# Antibody replacements at the helical face of a DUF190 protein

The binder, an antibody Fv, covers a mostly helical surface of a bacterial DUF190 domain-containing protein. Methionine, isoleucine and threonine side chains offer places to pack, bordered by asparagines and charged residues on the helices and neighbouring loops.

Target sequence: MKEYTLYVGLNDKDTKNQKISTIEAYKMVENTLLNNDVEGATIYEGRGIYKHENGIKIRETTLIIKTIMFDEKAENKYIDNLKRVVSILKTTLNQESVAVQVKDINSNLW

Starting binder: VH: QVQLVQSGAEVKKPGASVKVSCKASGYTSTNYLMHWVRQAPGQGLEWMGYILPSQSFTKYNEKFKGKATMTSDTSASTAYMELSSLRSDDTAVYYCARADDYDSKAADYWGQGTTVTVSS VL: DIVMTQSPSTLSASVGDRVTITCKASQSVKNKLAWYQQKPGKAPKLLISDANKLVSGVPSRFSGSGSGTEFTLTISSLQPDDFATYFCQQNNSYPYTFGQGTKLEIK

Predicted starting complex, target first:
């Protein structure tokens, strides 16, 4: 089984500021996941920080989306769904990129 | 076999409104961005914004905020653009155009255009 | 807004010529540039996406190149069907903007 983690910053890539409210961003993320056959996810709110190579420090609200792929036989379809989610969120939240982390895990439903 | 069919030409007086329709066929329209683009007589192309029906999401060119309202009816596979408070400089051909994917956002299929004429 | 400037504004050429149309962006648009062809009274037709990706069904005599701020559309051997107006468009930053167009005329 694999866990996917998406890191979606909320600062607009053109203005460098957050234009969408965090509440509206949660709704947008939830709708995008549900509309693209992601079976379940947990969404966390974090504070993203980075230092640009020119020395500028950036702070932004980041939504952290964790989702688990239980059925390895459907892996290609699941990856395609997540890529579509990332592409949609990059568009609707006007992001340059979305960081994606993949981990092998042992997960069960009790 | 992707096809976008727009509503017919409109003649309006200043101050009126117009609603242009764009009916999609040959693909699952809710999953694609729909651009609206205008072209004034003898002039170039101007991007007005897009709608993503599956997310009820619209992005407007700031120039057209308050002038244009983009909506969709997913059950009818139809996108709409309403122009309000028409002025003579709103006279143009208005196109709907589908984006080929979310990353490039290039418009791979276009409607035939709807001519809107605003005259006193 | 990112200004897209095309050159030349008008180009006269003969069938069989190699023609090049240039598009310059006022700031980097990376590879997010498309080329369109438009004939009088018709909707634009997409030729090239992402600077250099030829759209299925577009003749191979069309090619695109460039990145960042400078882009070119090349027609290797001009055909009668190619006389039209050509537009570039950036899709990197809102608002998306078109160049002013290049009219390609028969000589």

Numbering runs sequentially along each chain, without an antibody numbering scheme. All structures and effects described here come from computational prediction, not measurement. Each trial modifies the reference, the best design so far, and is compared with it.

## Trial 1: heavy-chain F57Y + light-chain Y94A

Heavy-chain F57 rests against target M28 and T92, while light-chain Y94 contacts target N94 and hydrogen-bonds to the T91 backbone. Where both replacements are made, predicted affinity is about preserved, and the reference stays.

The new tyrosine keeps the ring's contacts, but alanine makes no steady ones. Gains elsewhere, at target R84 and K13, may compensate.

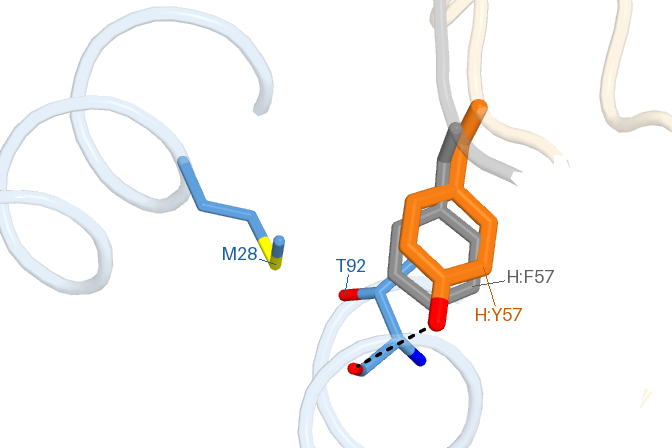
Heavy-chain F57Y beside target M28 and T92, with the old side chain gray, the new one orange and target residues blue. These views use one predicted model apiece and draw its polar contacts as dashes; some don't hold up in repeat predictions, and the text doesn't count them.

## Trial 2: heavy-chain Q55S

Q55, in CDR-H2, hydrogen-bonds to target T32 and lies against T32 and I88. With serine here, predicted affinity increases, and the variant becomes the reference.

Serine only grazes target N31, but heavy-chain N31 now engages target N35 and N36, and heavy-chain Y32 meets target R84. In this background, the shorter side chain may let CDR-H1 settle closer.

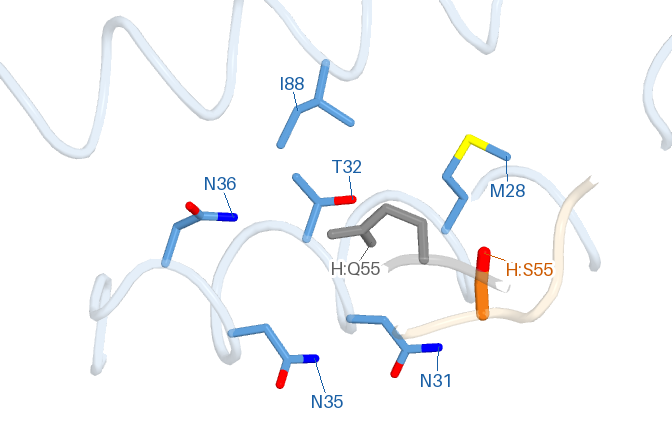
Heavy-chain Q55S near target N31, T32 and I88.

## Trial 3: heavy-chain S54N + F57Y

Heavy-chain S54 touches target N35, and heavy-chain F57 covers target M28 and T92. In the model, this pair appears to leave the binder worse at binding.

Those contacts persist, and tyrosine adds a hydrogen bond to the target T92 backbone, so the contacts do not explain the decline.

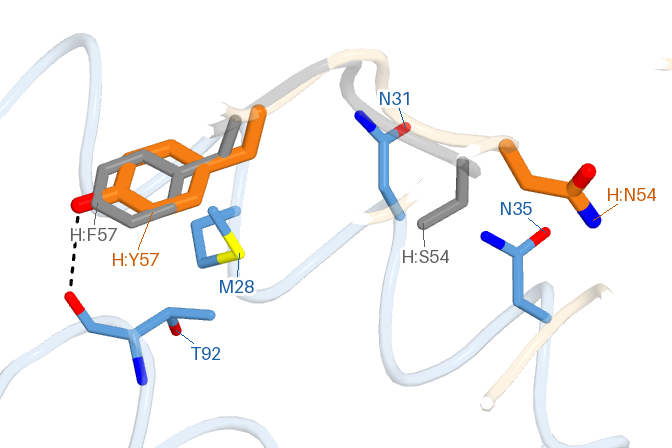
Heavy-chain S54N + F57Y near target M28, N35 and T92.

## Trial 4: heavy-chain Y102R

Y102, in CDR-H3, lies against target D80 and K83 and hydrogen-bonds to D80. The arginine variant is predicted to be a far worse binder than the reference.

Arginine keeps only a backbone hydrogen bond to target S87. The binder shifts, and CDR-H1 loses target N35, N36 and R84. A positive charge may sit poorly near target K83 and R84.

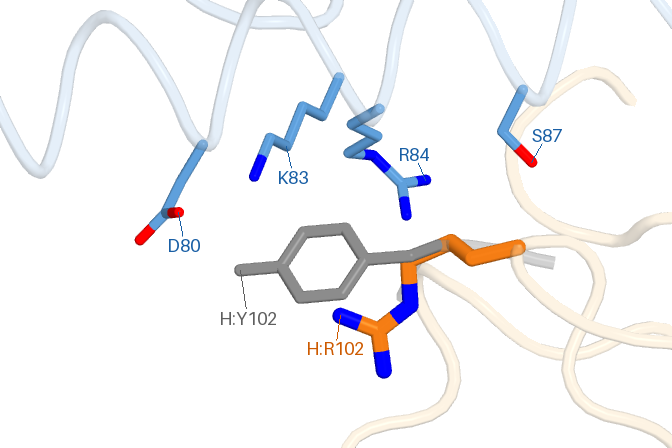
Heavy-chain Y102R near target D80, K83, R84 and S87.

## Trial 5: heavy-chain S29F + S55Q

Heavy-chain S29 has no stable target contact, and heavy-chain S55 brushes target N31. Where both are enlarged, predicted affinity drops.

Phenylalanine finds no partner, while glutamine regains target T32 and I88. The binder moves, trading CDR-H1 contacts for CDR-H3 contacts. That trade may be the cost, but either replacement could cause it.

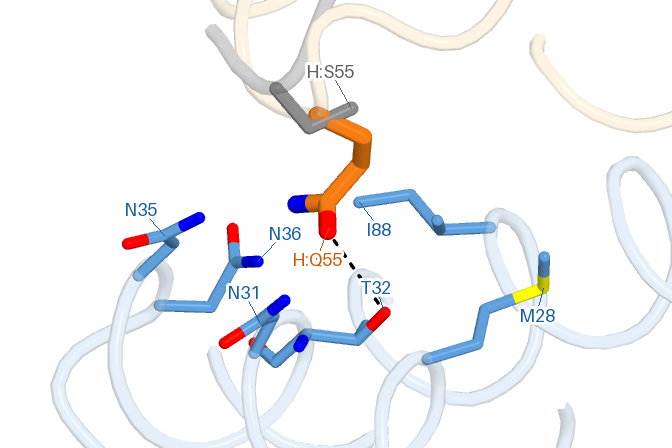
Heavy-chain S55Q near target T32 and I88, with the old binder overlaid on the new pose.

## Trial 6: heavy-chain Y102L + light-chain N92D

Heavy-chain Y102 contacts target D80, K83 and S87, and the light-chain N92 backbone bonds to target K13. With this pair, modelled affinity roughly matches the reference, which stays.

Leucine settles against target S87 and I88 as the binder shifts and sheds CDR-H1 contacts. Aspartate forms a salt bridge with target K13, though close to acidic D14 and E96. Gains and losses may cancel.

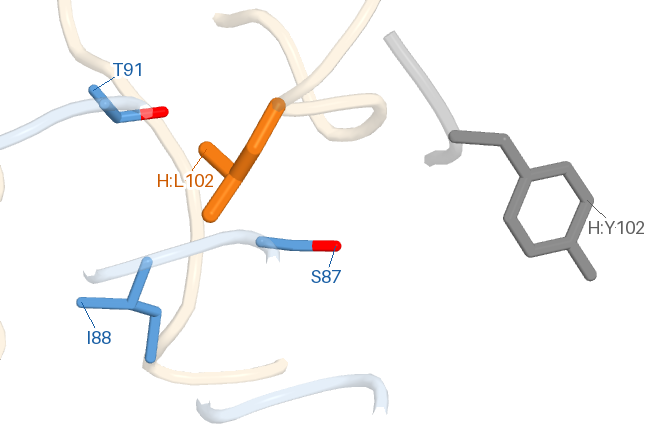
Heavy-chain Y102L near target S87, I88 and T91, with the old binder overlaid on the new pose.

## Trial 7: heavy-chain L52N + S104D

Heavy-chain L52 leans on target I88, and heavy-chain S104 hydrogen-bonds to target S87. In the model, these replacements appear to leave binding far weaker.

The variant cannot be placed reliably on the target. Losing a hydrophobic contact and pushing a charge against the helix are both plausible causes.

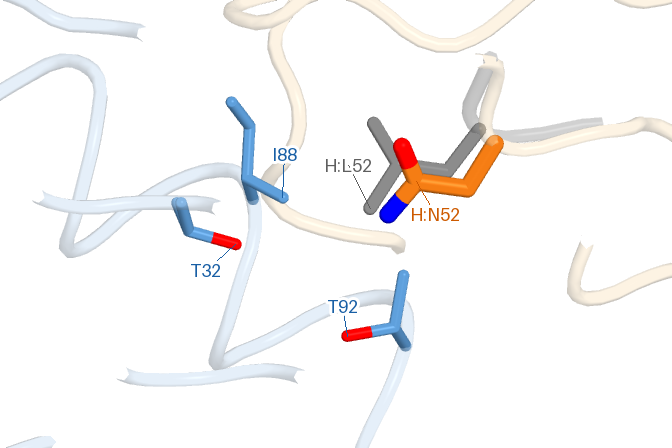
Heavy-chain L52N near target T32, I88 and T92, overlaid on the reference pose.

## Trial 8: heavy-chain F57T

The CDR-H2 phenylalanine spans target M28 and T92. The threonine variant is predicted to bind worse than the reference.

Threonine scarcely reaches target M28 and loses T92, suggesting that this patch needs a broad side chain such as an aromatic ring.

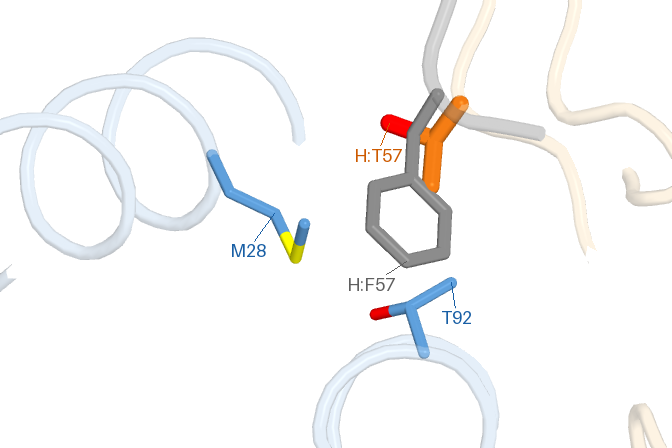
Heavy-chain F57T beside target M28 and T92.

## Trial 9: heavy-chain F57Y + D103N + S104N + light-chain K30S

Heavy-chain F57 covers target M28 and T92, heavy-chain D103 and S104 bond to target S87, and light-chain K30 pairs with target E96. Where all four are replaced, computed affinity falls.

The ring contacts survive, but the salt bridge and both backbone hydrogen bonds to target S87 disappear. Either loss could account for the fall.

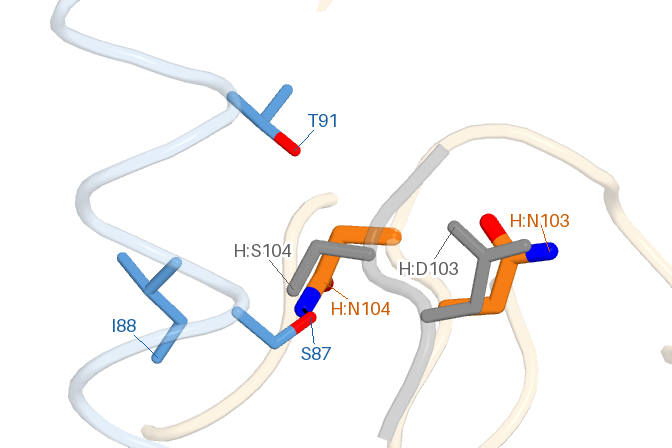
Heavy-chain D103N + S104N near target S87, I88 and T91.

## Trial 10: heavy-chain D101Y + Y102H + S104L + light-chain K30H

The three CDR-H3 residues together touch target D80, K83, R84 and S87, while light-chain K30 bridges to target E96. With these replacements, predicted affinity decreases relative to the reference.

Tyrosine engages target R84 and leucine meets target S87 and I88, but the histidines keep neither the D80 hydrogen bond nor the E96 bridge. The added packing seems insufficient to repay the losses.

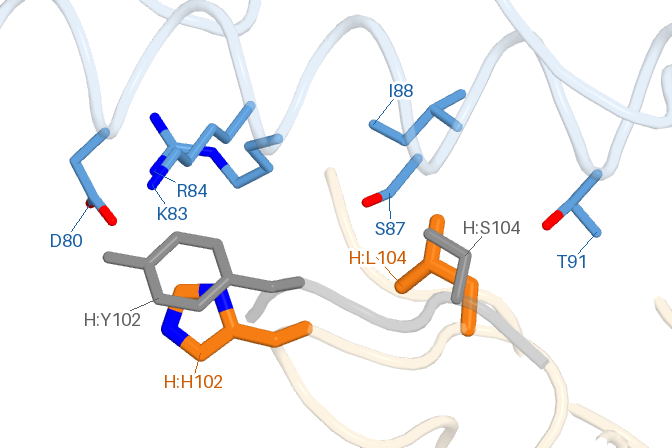
Heavy-chain Y102H + S104L near target D80, S87 and I88.

## Trial 11: heavy-chain K105R + light-chain N92D

Heavy-chain K105 rests on target T91, and the light-chain N92 backbone bonds to target K13. In the model, the pair appears to improve binding, and this variant becomes the reference.

Arginine keeps the packing and hydrogen-bonds to the target backbone at K90 and Q95. Aspartate adds a salt bridge to target K13. Both plausibly help, though neither is tested alone.

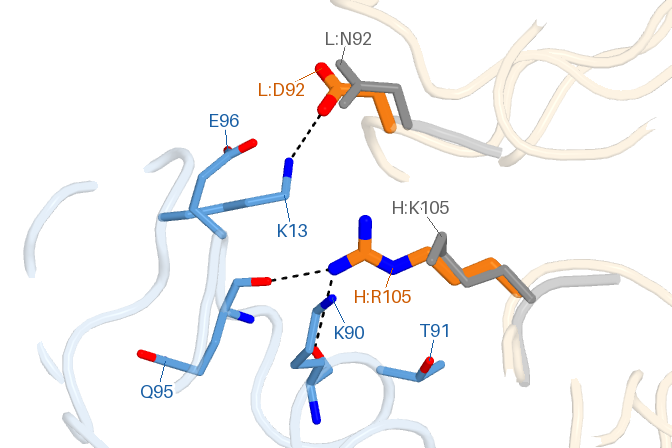
Heavy-chain K105R + light-chain N92D near target K13, K90, T91 and Q95.

## Trial 12: heavy-chain Y32N + S54E + D103E + light-chain D92E

The outgoing residues contact target R84, N35, S87 and K13, respectively. This variant is expected to be a far worse binder than the reference.

Heavy-chain E103 gains a salt bridge to target K90, and light-chain E92 keeps the one to K13. However, heavy-chain N32 loses target R84, heavy-chain L52 leaves I88, and heavy-chain Y50 loses its bond to the T91 backbone. These losses may dominate.

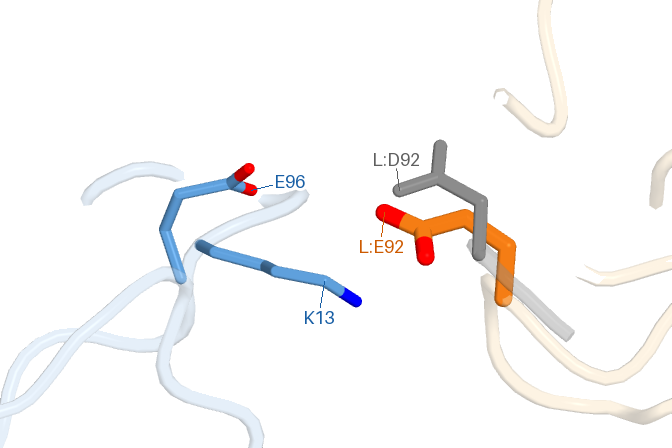
Light-chain D92E near target K13 and E96.

## Trial 13: heavy-chain Y32W + Y50K + R105H + light-chain K30T

Heavy-chain Y32 touches target R84, heavy-chain Y50 and R105 lie against target T91, and light-chain K30 pairs with target E96. Where these replacements are made, predicted affinity plunges.

No dependable binding arrangement emerges. Changing two partners of target T91 at once may contribute, but the cause is unresolved.

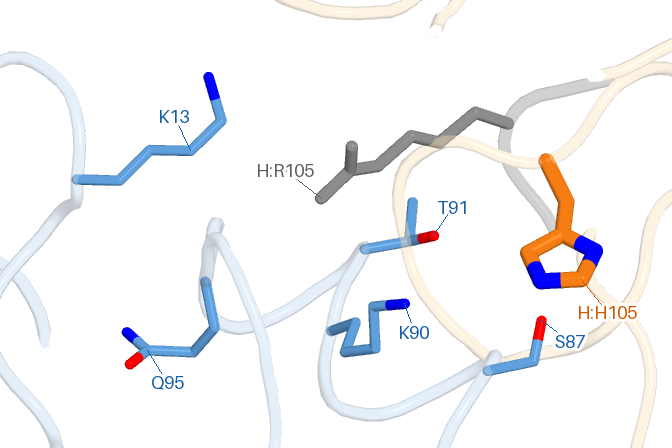
Heavy-chain R105H near target K90, T91 and Q95, overlaid on the reference pose.

## Trial 14: heavy-chain F57Y

The ring against target M28 and T92 gains a hydroxyl, with no other change. Predicted affinity is about level with the reference, which keeps phenylalanine.

Tyrosine makes the same contacts, so the ring seems to be what matters. This points to heavy-chain S54N as the likelier liability in trial 3.

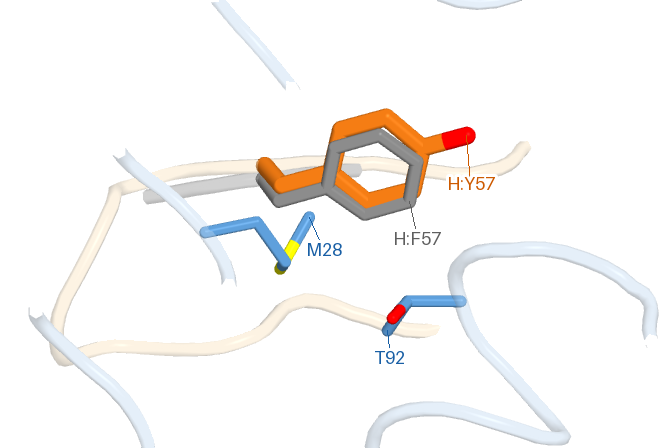
Heavy-chain F57Y beside target M28 and T92.

## Trial 15: heavy-chain D101S + light-chain D92K

Heavy-chain D101 skims target R84, and light-chain D92 forms a salt bridge with target K13. In the model, replacing both acids appears to leave binding much poorer.

Lysine bridges to target E96 instead. Serine gains a backbone bond to target S87, while heavy-chain D103 and S104 lose theirs. Either the charge reversal or a disturbed CDR-H3 could be responsible.

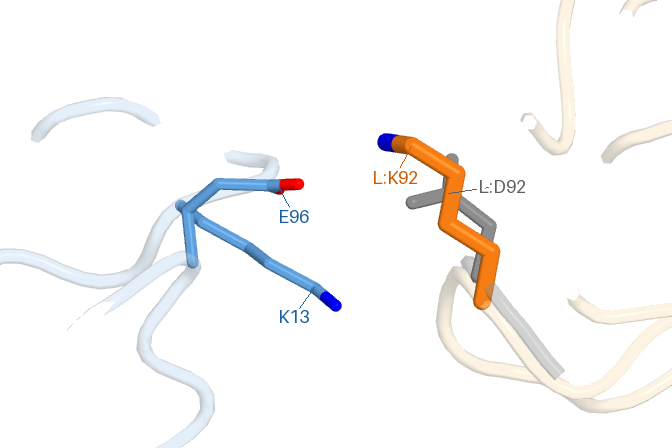
Light-chain D92K near target K13 and E96.

## Trial 16: heavy-chain N31D

Heavy-chain N31, in CDR-H1, sits against target N36. The aspartate variant is predicted to bind about as well as the reference and is not carried forward.

Aspartate lightly touches target N35, N36 and I88, suggesting that this polar edge tolerates a negative charge.

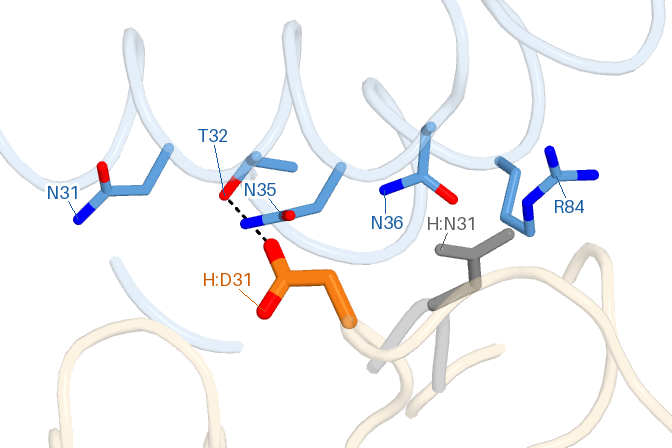
Heavy-chain N31D near target N35, N36 and R84.

## Trial 17: heavy-chain N31D + S54N + S55N + R105E

Heavy-chain N31 and S54 contact target N36 and N35, heavy-chain S55 grazes target M28 and N31, and heavy-chain R105 bonds to the target K90 and Q95 backbone. Where all four change, computed affinity falls steeply.

The binder's placement becomes uncertain. Glutamate cannot donate arginine's hydrogen bonds, making it a reasonable suspect, although the CDR-H2 replacements may contribute.

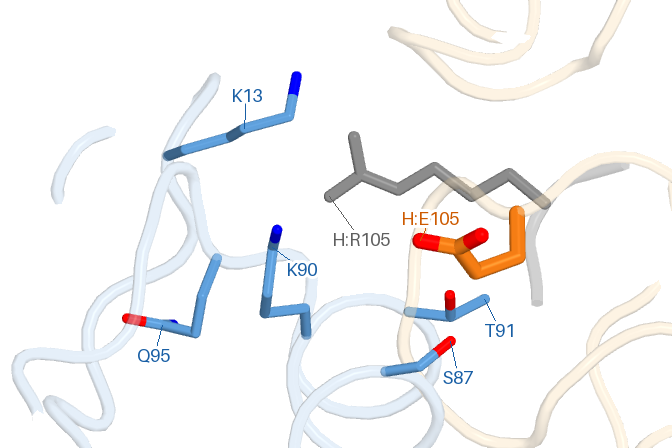
Heavy-chain R105E near target K90, T91 and Q95, overlaid on the reference pose.

## Trial 18: heavy-chain N31D + S55Q + A106T + light-chain N31K

Heavy-chain N31 touches target N36, and heavy-chain S55 brushes target M28 and N31. The other two positions lack stable contacts. With these replacements, predicted affinity increases, giving a new reference.

Aspartate hydrogen-bonds to target N36 and glutamine to target T32. The new threonine and lysine find no steady partners, but light-chain K32 gains a salt bridge to target E96, and heavy-chain S54 bonds to target N35. These gains may outweigh lost contacts at target I88 and K90. No single replacement can take the credit.

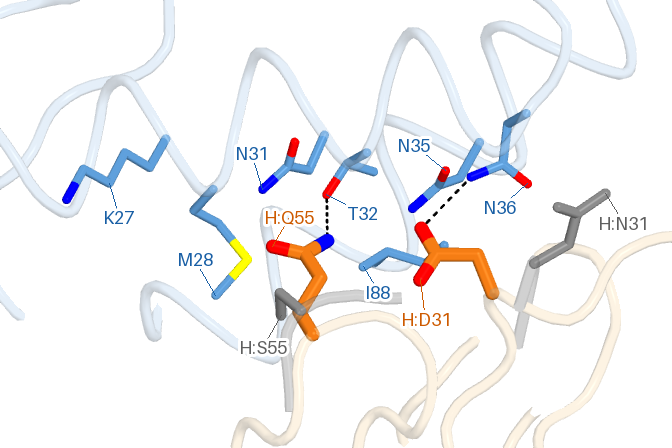
Heavy-chain N31D + S55Q near target N31, T32, N35 and N36.

## The resulting design and what the target favors

The best design comes from trial 18 and is predicted to bind far better than the start. It carries heavy-chain N31D + K105R + A106T and light-chain N31K + N92D, with heavy-chain Q55 restored.

Final binder: VH: QVQLVQSGAEVKKPGASVKVSCKASGYTSTDYLMHWVRQAPGQGLEWMGYILPSQSFTKYNEKFKGKATMTSDTSASTAYMELSSLRSDDTAVYYCARADDYDSRTADYWGQGTTVTVSS VL: DIVMTQSPSTLSASVGDRVTITCKASQSVKKKLAWYQQKPGKAPKLLISDANKLVSGVPSRFSGSGSGTEFTLTISSLQPDDFATYFCQQNDSYPYTFGQGTKLEIK

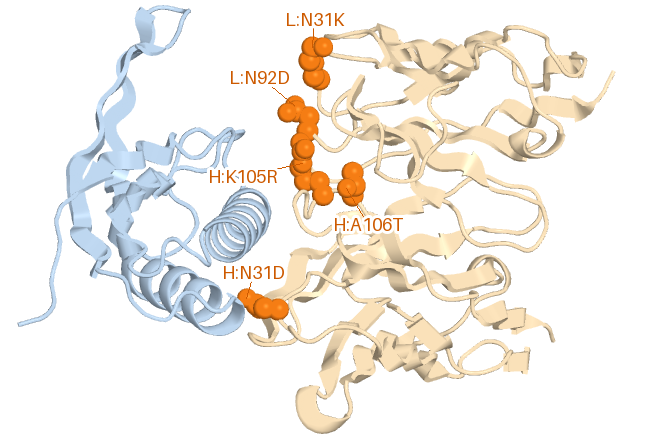
The final complex, with the target pale blue, the binder pale orange and side chains that differ from the start as orange spheres.

The predictions favor an aromatic ring at heavy-chain 57 over target M28 and T92, with heavy-chain Y32, Y50 and Y102 retained against target R84, T91 and D80. They also favor hydrogen-bonding side chains at heavy-chain 31, 54 and 55 along target T32, N35 and N36, and a CDR-H3 whose D103 and S104 hold target S87. The choice between serine and glutamine at heavy-chain 55 appears to depend on the surrounding sequence.

At the target loops, the favored designs match charges: light-chain D92 with target K13, and light-chain K30 and K32 with target E96. Heavy-chain R105 is favored together with light-chain D92, although its contacts are not prominent in the final complex.

The clearest things to avoid in these predictions are threonine at heavy-chain 57 and arginine at heavy-chain 102. Replacing heavy-chain Y50, L52, S54, S104 or R105, or light-chain K30 or D92, also accompanies weaker predicted binding, but that evidence comes only from combined replacements.